Pairing with an exposed strand on a DUF3768 protein

An exposed β-strand edge offers backbone hydrogen bonds, but water can satisfy those too, so a binder must also fit the surrounding side chains. On this DUF3768 domain-containing protein from Sphingomonas, that means greasy methionines interspersed with arginines, glutamines and acids. Each effect on binding described here comes from a model that predicts structures, and none from a bench experiment.

The target sequence: MPKDLRRAATIARLTEEFRFTGRGGEMYMTAGVAALPLATQRLIMDTVQLPGEFGPDNNPYFEGDFQAMTVHGHRVFWKIDYYPPDDDPSRDPDPADPAAVKRVLTIMLAEEY

The starting design, an 86-residue minibinder: EEIFRFYFALDPGDVLSIEVRRFDDGTISGVMRDSKGDVLAEATGTFDDDDLSFSVEVSKDFPDSFDVEDLLERFLLALFFFLRRA

Computed backbone of the complex, before any changes:
Amino acid sequence: MPKDLRRAATIARLTEEFRFTGRGGEMYMTAGVAALPLATQRLIMDTVQLPGEFGPDNNPYFEGDFQAMTVHGHRVFWKIDYYPPDDDPSRDPDPADPAAVKRVLTIMLAEEY
Amino acid sequence: EEIFRFYFALDPGDVLSIEVRRFDDGTISGVMRDSKGDVLAEATGTFDDDDLSFSVEVSKDFPDSFDVEDLLERFLLALFFFLRRA
């Protein structure tokens, strides 16, 4: 297995762990999503955490860090971005190393993207 | 200790925050702040063996524009995400 595929698999595993556990990062909900009924917001968050199989059609980056979905008739995106753990803009984050990255999950409406 | 930060954008420039801490002994603390950083409410509780129990104390200066049920639901949203309750 090429080293770049092994690295991508490591990043996908760590990203999945963050999505399931909340460890290693922060979560943001945009104004459009926060204005939805709370029951809809809860279902959106539950759907973000559901285990799922990712393929080219619903995870174009192979790392499980983006998904579009429909919840109660609303088109919702979530994405995970990588930042330096101390927010130092001179440092490059390393998503393959949990001590060298802060993951930020953002939930937004499709029209806010 | 583990820290989870969860942010809600209610208006452009009006972002509430919830910070949840989970300690090694299973205790949990949470703080909800307004966009100025002022505390709106604090939560304390425990999470062990999939049992979440918590109570909320609202700030003395809690704005009348928020109700306690809405605040409690937003704490639950953050806790469910962080603790992965079924």

The binder's first strand pairs with the target backbone at M27 and M29, while its helix lies against target L38, Q41, R42, M45 and Q49. Each step is compared with the parent sequence, the best design up to that point. Substitutions are always in the binder.

With E2→L/A86→N, the modelled interface improves. Leucine gives up the first strand's salt bridge to target R23 but still packs against that residue. At the C-terminus, where alanine had no lasting contact, N86 hydrogen-bonds to target R23 and the T21 backbone, and neighbouring binder R85 gains contact with target F20. The amide may help fasten the chain end, though the two effects cannot be separated. Both substitutions enter the parent sequence.

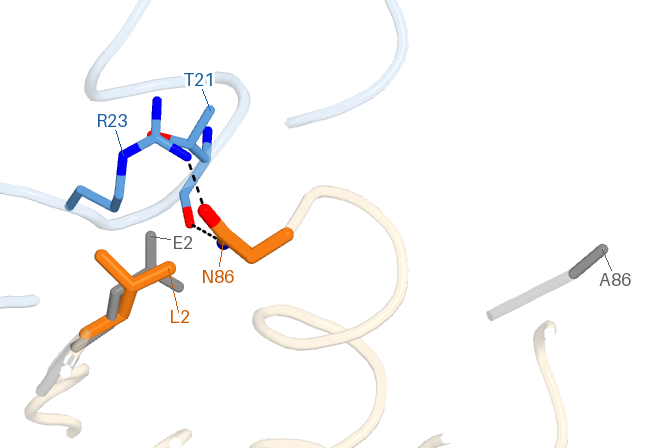
A86→N and E2→L near target T21 and R23, with the old binder laid onto the new pose; old side chains are gray, new ones orange and target residues blue. In every panel, a dashed line is a polar contact in that particular model; a bond that most other predictions lack is treated as absent in the text.

Y7→H/A9→V, both in the pairing strand, is predicted to boost binding. Histidine keeps tyrosine's backbone pairing and its contact with target Y28, and hydrogen-bonds to target E26 where tyrosine only packed. V9 adds a backbone hydrogen bond to target A31 and lies against M29 and T30, while binder F8 also reaches target M29. A polar ring beside an acid and a strand-favouring valine could both contribute. Both are carried forward.

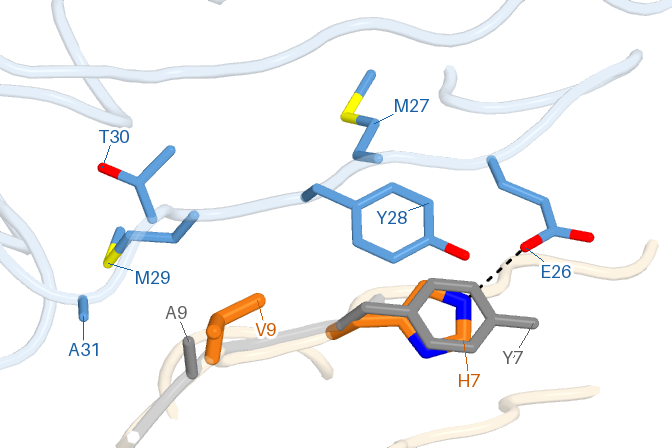
Y7→H and A9→V alongside target E26, M27, Y28, M29, T30 and A31.

The next step, L10→A/N86→E, is far inferior by the score. L10, in the first strand, only grazed target A31 and A34, yet with alanine there binder F8 and V9 lose target M29, and V9 loses its backbone bond to A31. Glutamate, whose charged side chain cannot donate a hydrogen bond, keeps neither of N86's bonds. Either loss could matter, and the parent stays.

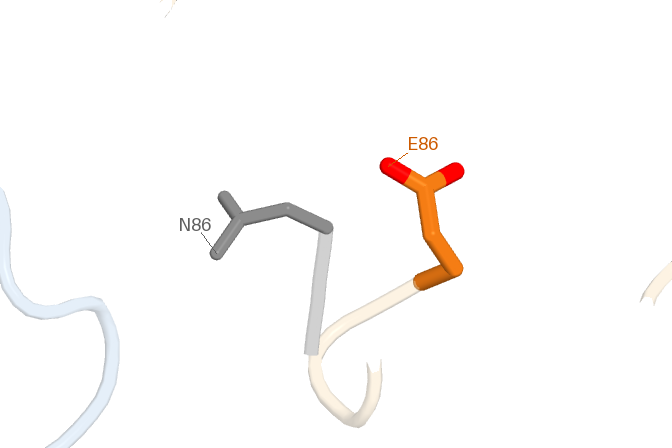
N86→E, with the old binder laid onto the new pose and no target residue close enough to draw.

R85→N, at the end of the helix, leaves the score essentially level. Arginine packed on target F20, T21 and Q49 and bonded to the Q49 backbone. Asparagine keeps F20 and T21 and bonds to the F20 backbone instead, apparently an even trade. The parent retains R85.

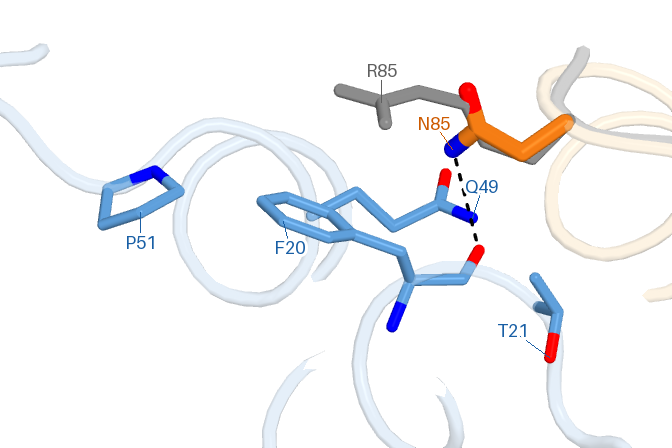
R85→N among target F20, T21, Q49 and P51.

F80→E makes no appreciable difference to predicted binding. This helix phenylalanine has no persistent target contact in the parent, and glutamate forms a salt bridge with target R42. An exposed ion pair may barely repay the cost of shedding water. It is not adopted.

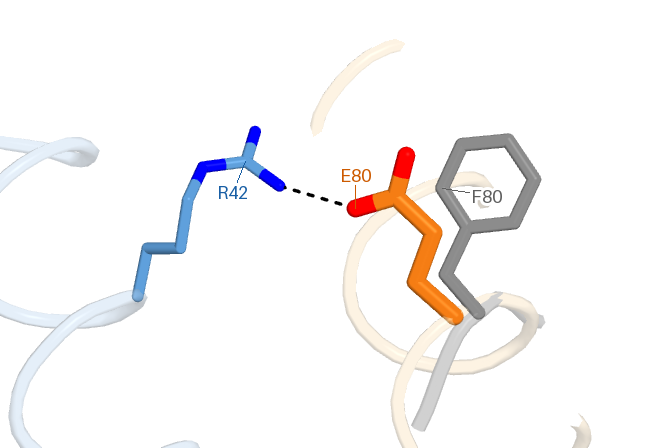
F80→E next to target R42.

The modelled interface deteriorates with R84→V. From the helix, arginine formed a salt bridge with target D46 and a hydrogen bond to Q49; short, nonpolar valine makes neither. Length and positive charge appear useful here, and R84 stays.

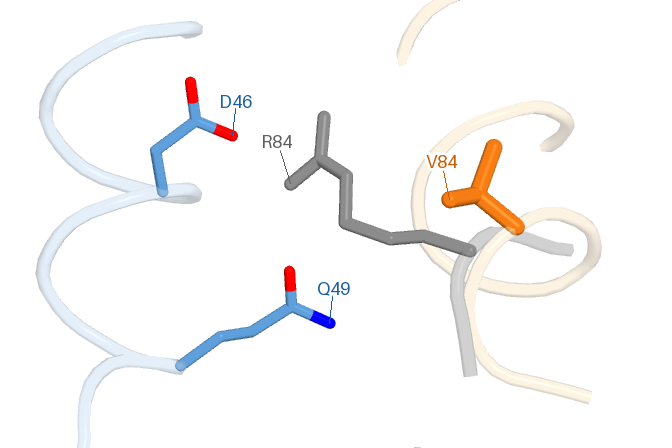
R84→V with target D46 and Q49.

L2→S/F4→H is predicted to diminish binding sharply. Serine loses leucine's contact with target R23. Histidine stays against target G22 and bonds to its backbone, but lacks phenylalanine's contact with M27. The start of the strand probably needs nonpolar bulk more than another hydrogen bond, although neither substitution is tested alone. Both are dropped.

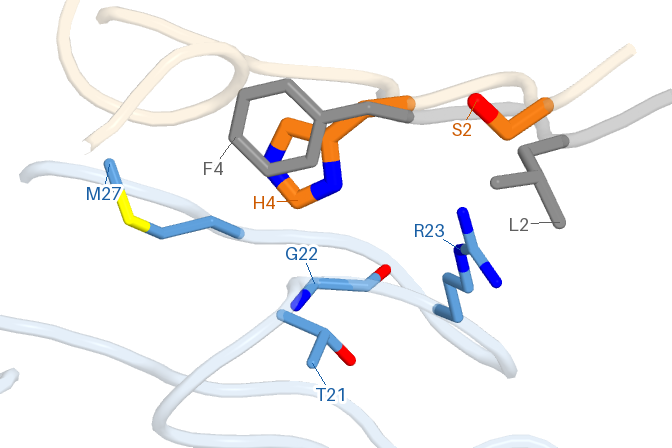
F4→H and L2→S near target T21, G22, R23 and M27.

V56→I/F80→E scores about the same as the parent sequence. Position 56, in the fifth strand, is out of contact with the target as either residue. E80 again pairs with target R42, now joined by binder E73, and again the added ion pairing brings no evident benefit. Neither is kept.

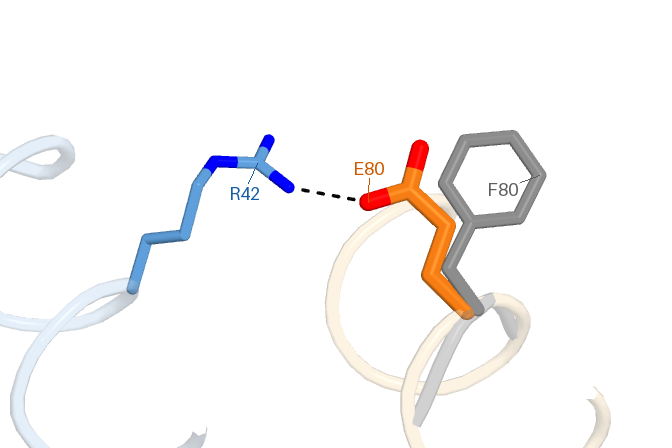
F80→E beside target R42.

With E19→V, the modelled interface holds steady. Neither side chain at this second-strand position makes a sustained target contact, consistent with the lack of effect. The parent is unchanged.

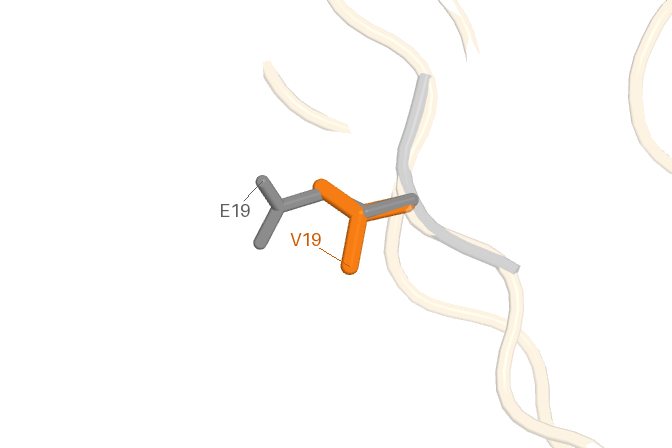
E19→V, with no target residue near enough to be drawn.

R5→Y/R84→H is inferior by the score. Tyrosine reproduces R5's packing on target E26 and its backbone bond to M27. Histidine, shorter than arginine and mostly uncharged, loses target D46 and Q49. The parallel with R84→V points to position 84, without clearing Y5. Both arginines remain.

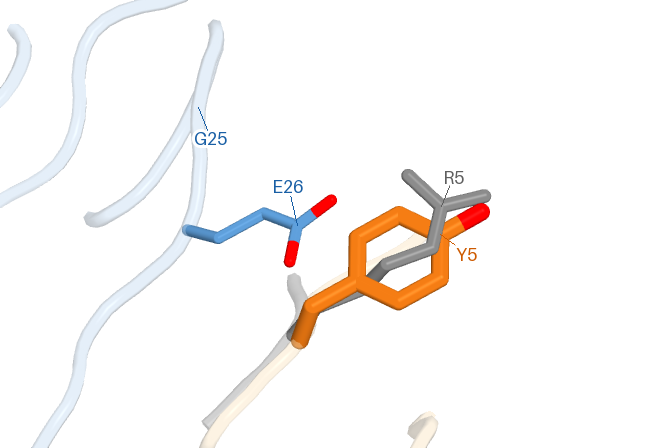
R5→Y beside target G25 and E26.

For F82→W, the prediction is diminished binding. The helix phenylalanine only brushed target T21, whereas tryptophan hydrogen-bonds to its backbone. Binder F8 and V9 gain contacts with target A34 and A31, while binder R85 loses T21. These changes do not readily explain the decline; the larger ring may fit poorly. F82 is retained.

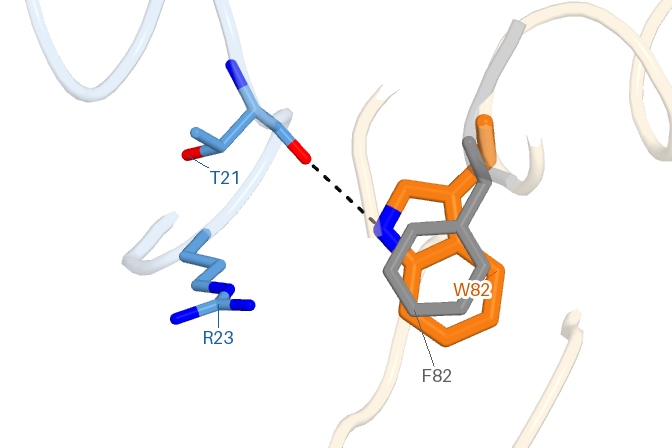
F82→W near target T21 and R23.

Under F8→L/N86→E, the modelled interface deteriorates. Leucine still rests on target M29, as phenylalanine did, but adjacent binder V9 no longer does. E86 again forfeits the bonds to target T21 and R23. Its presence in two inferior designs suggests that asparagine suits this spot better, though the partner substitutions may share the blame. The parent stands.

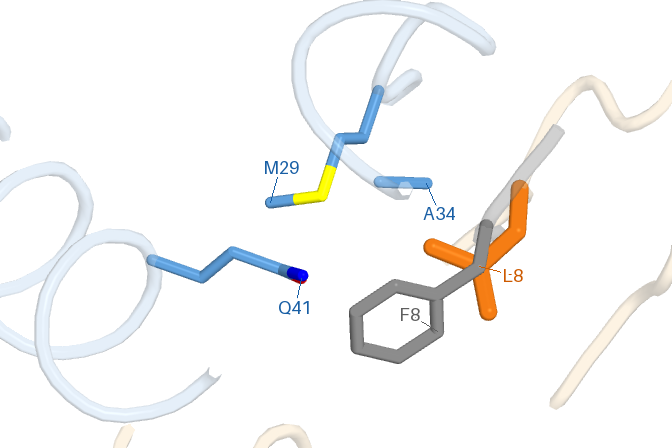
F8→L with target M29, A34 and Q41.

F6→E is predicted to diminish binding greatly. Phenylalanine reached from the pairing strand to target M27, M29 and M45; glutamate touches only M27. Further along, binder V9 loses target M29 and its backbone bond to A31. Methionines mould well around an aromatic ring and offer a carboxylate no charge partner, which likely explains the drop. F6 stays.

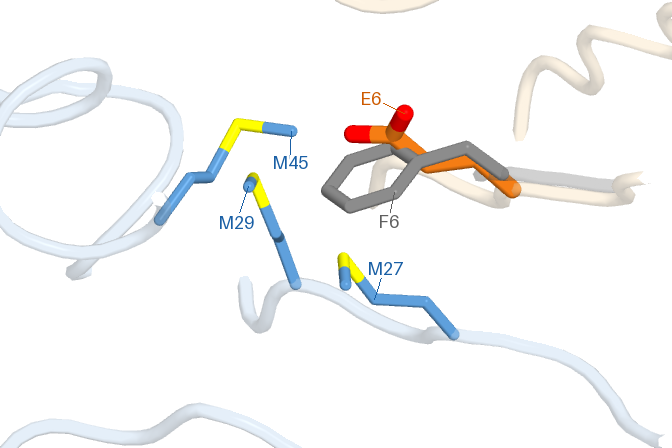
F6→E among target M27, M29 and M45.

D14→E/R85→N has little effect on the score. Position 14, in the second strand, has no regular target contact before or after. N85 repeats its exchange of target Q49 for a bond to the F20 backbone, supporting the view that either polar residue serves. Neither substitution is taken up.

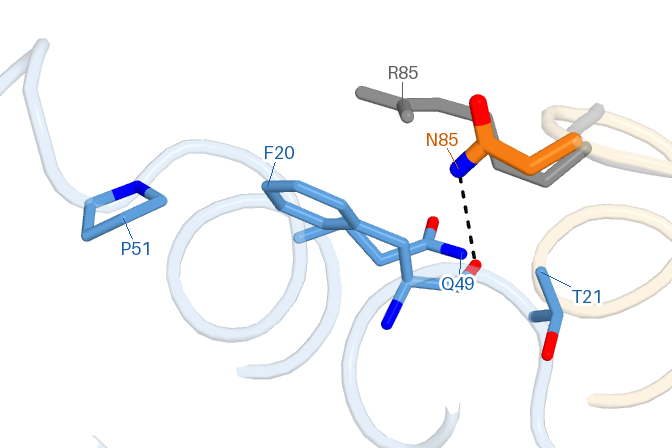
R85→N with target F20, T21, Q49 and P51 around it.

D51→R is superior by the score. Neither residue at this fifth-strand position has a stable contact with the target, so contacts do not explain the gain. Breaking up a run of four binder aspartates might ease charge repulsion, but that is conjecture. R51 joins the parent sequence.

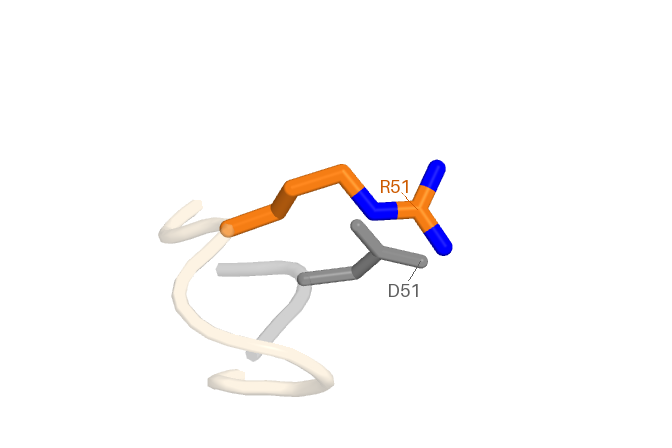
D51→R, with no target residue within drawing range.

With R74→W/F81→L, both in the helix, the modelled interface deteriorates severely. R74 packed on target L38 and hydrogen-bonded to Q41 and the A34 backbone; tryptophan merely lies against A34. F81 touched target M27, M45, V48 and Q49 and bonded to Q49 through its backbone; leucine keeps only M45. Binder L77 also loses target M45. The helix seems to loosen at both sites, in proportions this step cannot resolve, and both substitutions are discarded.

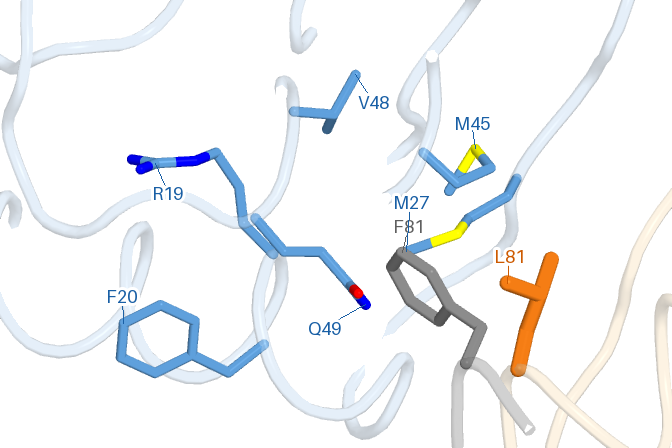
F81→L with target R19, F20, M27, M45, V48 and Q49.

The best design overall carries E2→L/Y7→H/A9→V/D51→R/A86→N. It is far superior to the start by the score, and its interface is predicted with confidence.

Its sequence: ELIFRFHFVLDPGDVLSIEVRRFDDGTISGVMRDSKGDVLAEATGTFDDDRLSFSVEVSKDFPDSFDVEDLLERFLLALFFFLRRN

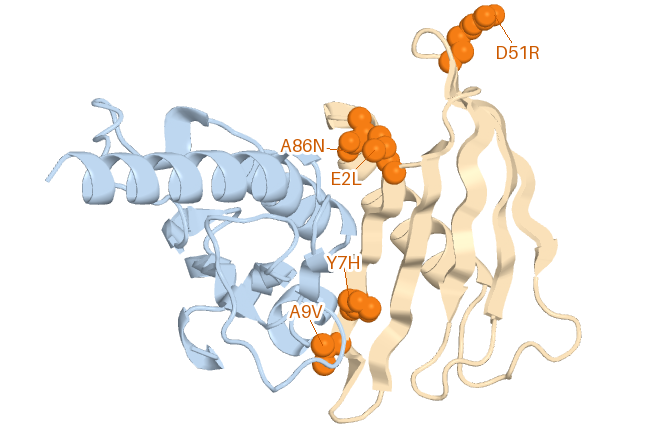
The final complex, with the target pale blue, the binder pale orange and side chains that differ from the start as orange spheres.

The predictions favor a binder strand that pairs with the target backbone at M27, M29 and A31, with nonpolar side chains covering target M27, M29 and M45. The clearest case is an aromatic ring at binder position 6. Evidence from paired substitutions also supports phenylalanine at 4 and 81, histidine at 7 facing target E26, and valine at 9.

Around that centre, the models favor arginine at binder position 84 for target D46 and, less certainly, arginine at 74 for target Q41 and asparagine at 86 for target T21 and R23. Arginine at 51 is favored for reasons the contacts do not show. Position 85 accepts arginine or asparagine, and an added salt bridge to target R42 brings no predicted gain. The changes to avoid are an acid among the methionines, a shorter uncharged side chain at 84, tryptophan at 82 and, probably, glutamate at 86.